Biochemist: The target is a DUF1203 domain-containing protein from Streptomyces: MRRADDAGRPPVPVTDEEGGAPLRCCLRRSEPGESIVLVSYAPLRRWAAATGADPGPYDEQGPVFVHARKCAGPAGAELPFTGARRVVRRYSAAGHILGGRLVEDPDGFDAAFAEAFADPEVSLVHVRAVEYGCFLYEVRRG

The starting nanobody, numbered sequentially along its chain, is: EVQLVESGGGLVQAGGSLRLSCVASGITFSNYLLAWYRQPPGNERDWVATILSRGEFYADSVKGRFTVSRDNAKNTLYLQMNSLEPEDTATYYCWDFLRGIWGQGTLVTVSS

Co-folded model of the target and the binder:
Amino acid sequence: MRRADDAGRPPVPVTDEEGGAPLRCCLRRSEPGESIVLVSYAPLRRWAAATGADPGPYDEQGPVFVHARKCAGPAGAELPFTGARRVVRRYSAAGHILGGRLVEDPDGFDAAFAEAFADPEVSLVHVRAVEYGCFLYEVRRG
Amino acid sequence: EVQLVESGGGLVQAGGSLRLSCVASGITFSNYLLAWYRQPPGNERDWVATILSRGEFYADSVKGRFTVSRDNAKNTLYLQMNSLEPEDTATYYCWDFLRGIWGQGTLVTVSS
């Protein structure tokens, strides 16, 4: 378990009795009874630190769920979190927003990713919830 | 640690075929949001093909000649390259979009 999240706060594990939390670490929903943590997470800042970008005012952080214990990460053949409409937000190599696209159904995600990465200026895509705007996952240009 | 391992590259004459493979070392490979890229000598890395959950997408320069596929039982990504041209000469890399990692690459040289 990490000592502190991106806001400097210690993570506090809880049992997710209902299940269904979107987990950032493995990109699936939690099962009932799993031990999870709600943490502050700065995805663009972490990406920028790894790539040398400086997003400036575009930097942001917000809540994500993760497993309380070490997680093996994403696996499986299906795209994560397609059961609701999502925003596909595109970022440049500098970490600046280039635009966004609402994807209303599961069949639209492949096209949204293909369209985003057909633009050579796009280096990073966030998939975000619509109603609360929360970060769900990122897709990085190689 | 985690590595992606490409193989199957080599020297081939124009018009020939090769099949590249990519497998994750030390972990179960993610089988969605995977891509092939290539880096021609002295140039930047270019996108070649992407395999998603519901489809496959290709750069215009390789459409109809290259096919990306996966074998879920073997946790392996493939790139079938047919009708190879000298312009296809490059080091080919696989990319896992979700893990954000590269392989070390496999060199393909197409001679006229």

Structural biologist: All structures and outcomes here are computed predictions, not measurements.

Biochemist: Does L52F with S53M, both in CDR2, leave binding unchanged?

Structural biologist: No, predicted binding goes up. L52 touches only target D110, whereas F52 also reaches F113 and A114 on that helix. M53 keeps serine's contact with target L79, adds E78 and makes a backbone hydrogen bond to D110. Either change could be responsible, and both carry forward.

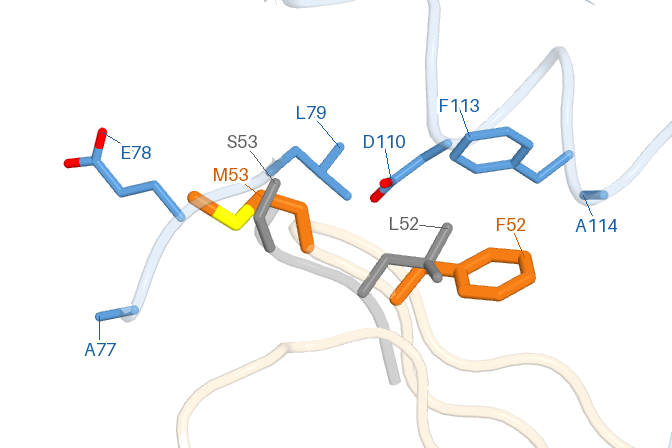
L52F and S53M near target E78, L79, D110, F113 and A114, with old side chains gray, new ones orange and target residues blue. In every panel, a dashed line is a polar contact in that particular model; the text follows the consensus of the predictions, so the two can differ.

Biochemist: Would N31E, in CDR1, bind any differently from the best design so far?

Structural biologist: Yes, far more weakly in the prediction. N31 only grazes target G76, yet the mutant has no reliable placement. Perhaps the new negative charge sits badly near target E78.

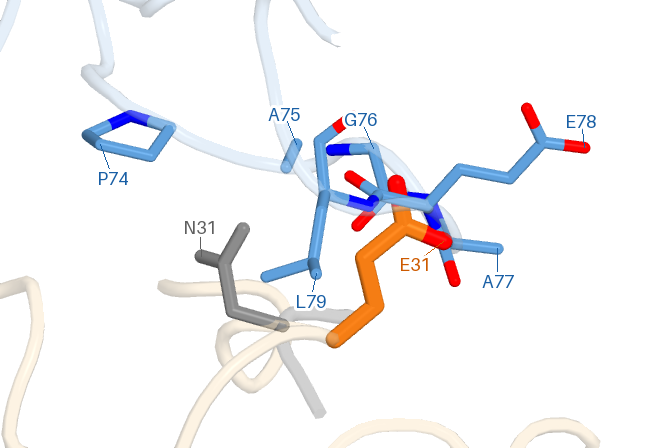
N31E laid onto the earlier pose, beside target P74 to L79.

Biochemist: Is S30R with F52L expected to increase affinity?

Structural biologist: No, a large decrease is expected. S30 hydrogen-bonds to the backbone of target G76, and F52 rests on the helix. The mutant gives no trustworthy complex, and the two changes cannot be separated here.

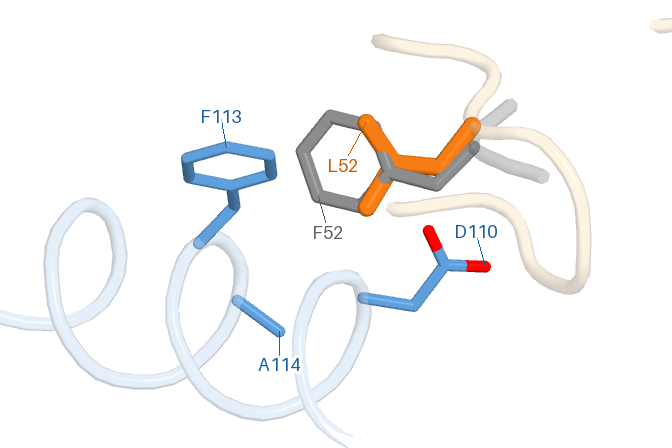
F52L beside target D110, F113 and A114.

Biochemist: Which ranks higher, L98I with R99L in CDR3, or the best design so far?

Structural biologist: The existing design is predicted to bind far more strongly. Its L98 lies against target L27 and Y137, and R99 hydrogen-bonds to the backbone of P74. Altered branching or the lost arginine may matter, but the mutant's placement is too uncertain to tell.

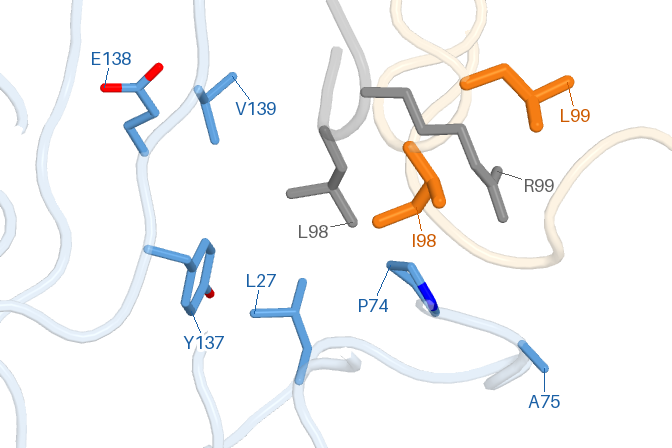
L98I and R99L near target L27, P74 and Y137.

Biochemist: Does Y32G with L33F, in CDR1, improve binding?

Structural biologist: No, predicted binding declines sharply, with no dependable pose. Y32 covers target A77, and L33 nestles among L79, F113 and V139. Glycine removes a ring, while phenylalanine may crowd that hydrophobic patch.

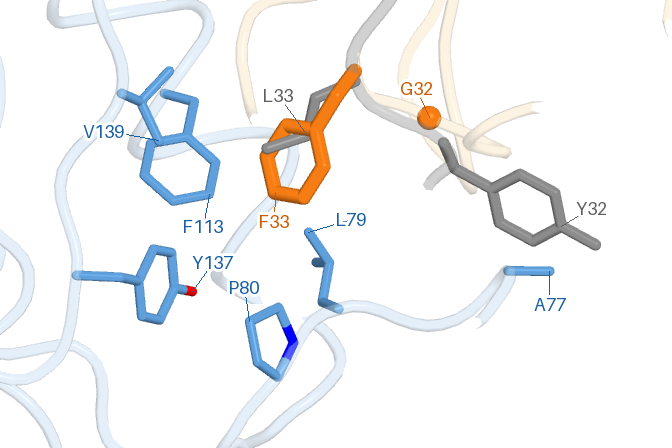
Y32G and L33F near target A77, L79, F113 and V139.

Biochemist: Would F97M, in CDR3, bind more weakly or more strongly?

Structural biologist: Much more strongly, by the prediction. Like F97, M97 touches target V139 and R140 and forms a backbone-to-backbone hydrogen bond with R140, but it also reaches F117. Binder L98 gains a backbone hydrogen bond to R140 too. Flexible methionine probably fits this surface better than a rigid ring. It joins F52 and M53 in the best design so far.

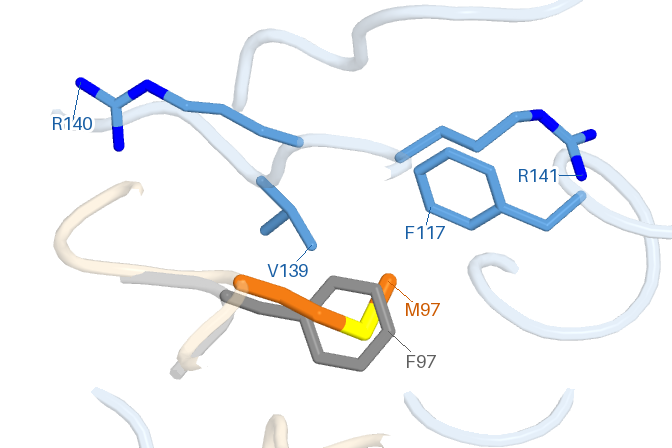
F97M beside target F117, V139 and R140.

Biochemist: On that background, does N31E leave binding unchanged?

Structural biologist: No, predicted binding drops steeply. N31 has no persistent contact here, and the mutant cannot be placed reliably, so the contacts don't explain the loss.

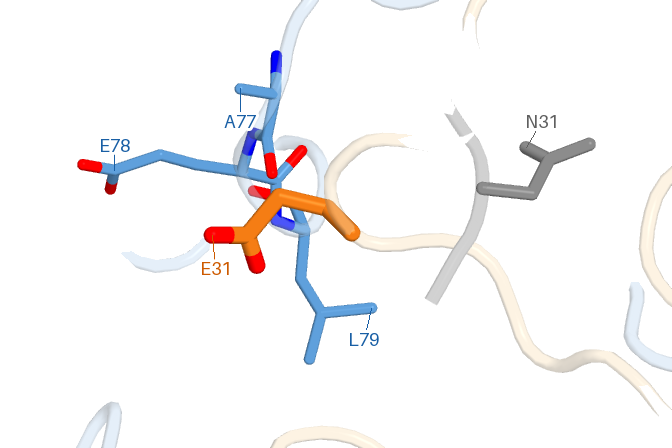
N31E laid onto the earlier pose, near target A77, E78 and L79.

Biochemist: Would F52L alone bind any differently?

Structural biologist: Yes, more strongly in the prediction. Leucine now touches the same target residues as phenylalanine, D110, F113 and A114, so the ring seems unnecessary. Binder N31 also gains contact with target A77 and a backbone-to-backbone hydrogen bond with G76. L52 carries forward, and this result casts suspicion on S30R in the earlier pair, although the background differs.

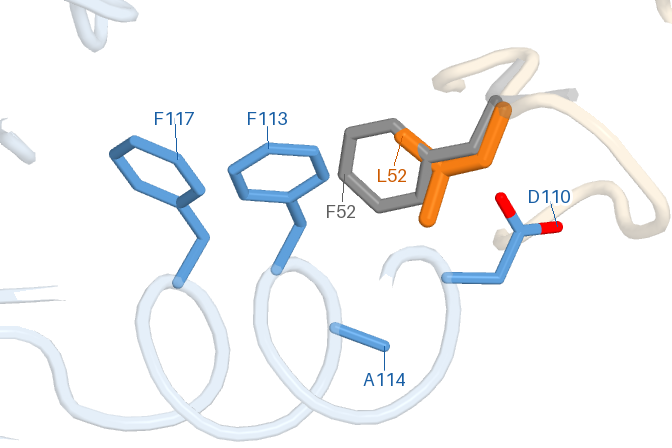
F52L beside target D110, F113, A114 and F117.

Biochemist: Is F57Y, in CDR2, expected to increase affinity?

Structural biologist: No, essentially no change is expected. Both rings lean on target A114, and the hydroxyl finds no partner. Small gains and losses elsewhere may cancel out. F57 stays.

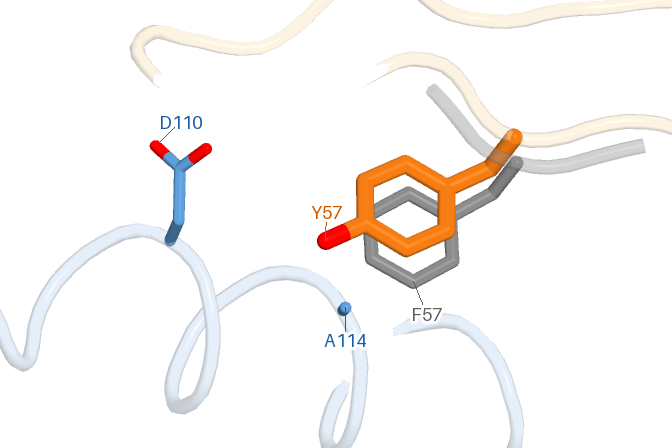
F57Y near target D110 and A114.

Biochemist: Now rank N31E against the best design so far.

Structural biologist: The mutant is predicted to be far weaker. N31's hydrogen bond to target G76 disappears, and E31 only brushes A77. The nanobody shifts, and its L52 loses target D110 and F113, so the disruption extends well beyond CDR1.

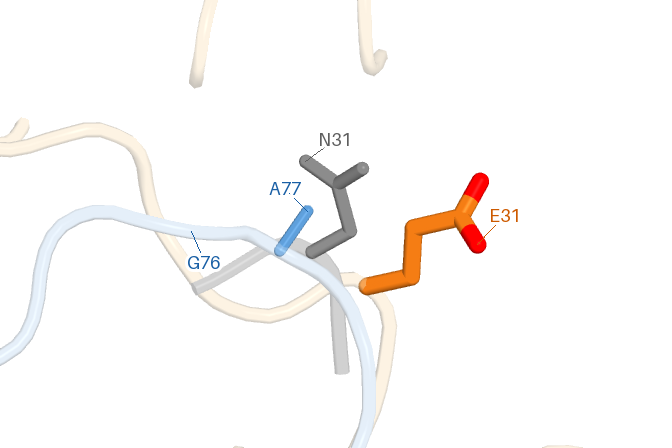
N31E beside target G76 and A77.

Biochemist: Does Y32R improve binding?

Structural biologist: No, predicted binding falls heavily. Tyrosine covers target A77, but arginine finds no lasting contact. The pose moves, costing binder N31 and M53 their hydrogen bonds to target G76 and D110. A ring probably suits this small nonpolar spot better than a flexible, charged chain.

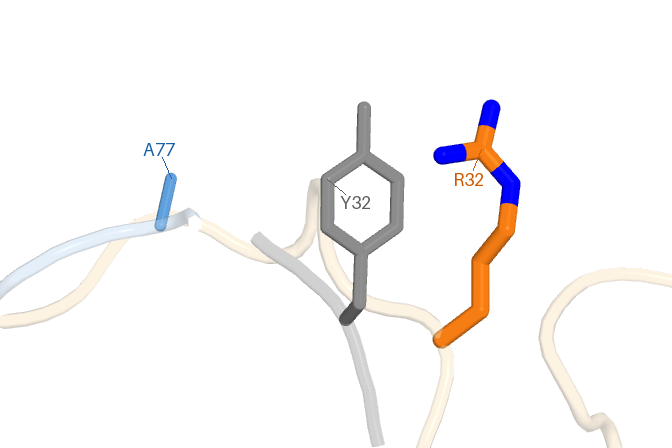
Y32R beside target A77.

Biochemist: Would N31E with G100Y, in CDR3, be weaker or stronger?

Structural biologist: Much weaker, the prediction says. G100 hardly meets target R140, whereas Y100 rests on R140 and E138 and hydrogen-bonds to the E138 backbone. But E31 again loses target G76, and binder L98 loses its hydrogen bond to R140. N31E alone is damaging, so tyrosine's own effect remains unknown.

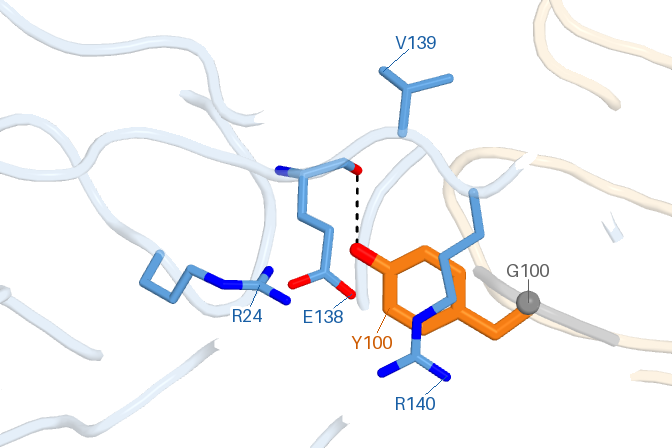
G100Y near target R24, E138, V139 and R140.

Biochemist: Does S30N with N31E leave binding unchanged?

Structural biologist: No, predicted binding goes far down. N30, like serine in the best design so far, only skims the target loop. Position 31's backbone hydrogen bond moves from target G76 to A77, and the shifted binder loses the contacts of L52 with F113 and M53 with L79. S30N does not appear to rescue the glutamate.

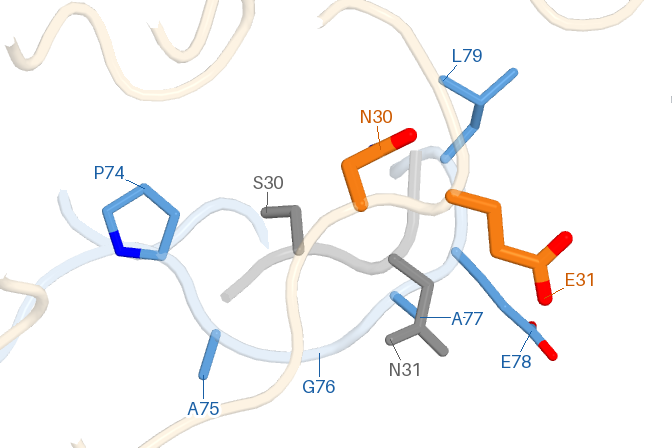
S30N and N31E beside target P74 to L79.

Biochemist: Would L52I bind any differently?

Structural biologist: Yes, far more weakly as modelled. Of leucine's target partners, D110, F113 and A114, isoleucine keeps only A114. The pose shifts, and binder Y32 and M53 lose target A77 and L79. Isoleucine branches right next to the backbone, unlike leucine and phenylalanine, which may spoil its fit against the helix.

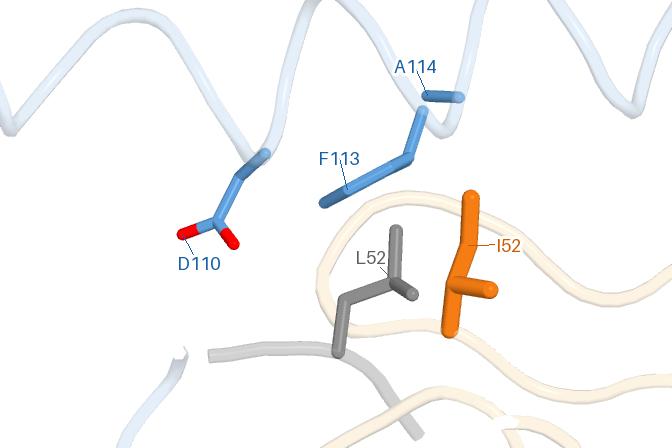
L52I beside target D110, F113 and A114.

Biochemist: Is M97I with G100E expected to increase affinity?

Structural biologist: No, a large decrease is expected, with no credible placement. M97 lies against target F117 and V139, while G100 just brushes R140. Isoleucine may lack methionine's reach, or glutamate may be unwelcome near target E138. The pair leaves that open.

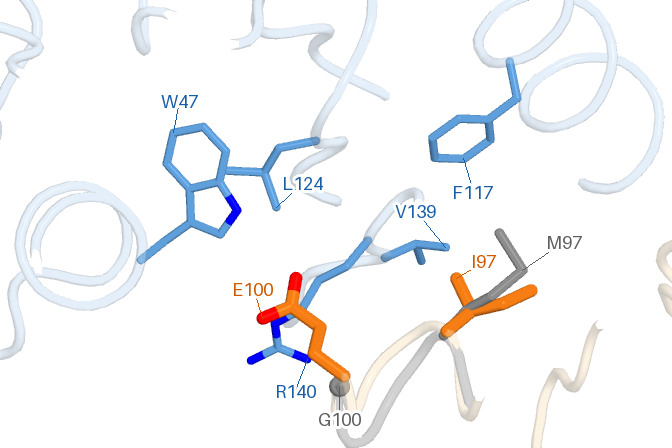
M97I and G100E laid onto the earlier pose, near target F117, V139 and R140.

Biochemist: Which design is best overall?

Structural biologist: The one carrying S53M and F97M, with leucine restored at 52. It is predicted to bind far better than the start, with moderate confidence in its interface: EVQLVESGGGLVQAGGSLRLSCVASGITFSNYLLAWYRQPPGNERDWVATILMRGEFYADSVKGRFTVSRDNAKNTLYLQMNSLEPEDTATYYCWDMLRGIWGQGTLVTVSS

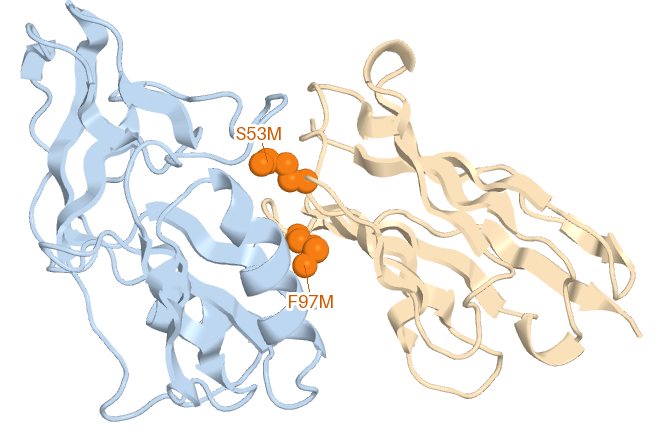
The final complex, target pale blue and binder pale orange, with the changed side chains M53 and M97 as orange spheres.

Biochemist: So what does this target want from a binder?

Structural biologist: The predictions favor well-fitted hydrophobic side chains on the patch formed by target L79, F113, A114, F117 and V139. That means flexible methionine at 97, leucine at 33 and 52, and either ring tried at 57. Methionine at 53 covers target L79, though it is never assessed alone. Binder N31 and Y32 suit the target loop at G76 and A77.

Around that core, binder R54 forms a salt bridge with target D107, and the backbone from 53 to 55 hydrogen-bonds to D110. Binder W95, M97 and L98 hydrogen-bond to target R140, R99 to P74, and framework Y37 to G142, which W102 also touches.

The predictions disfavor glutamate at 31 on every background tried, arginine at 32 and isoleucine at 52. S30R, Y32G, L33F, M97I, L98I, R99L and G100E also call for caution, though they fare poorly only as members of pairs.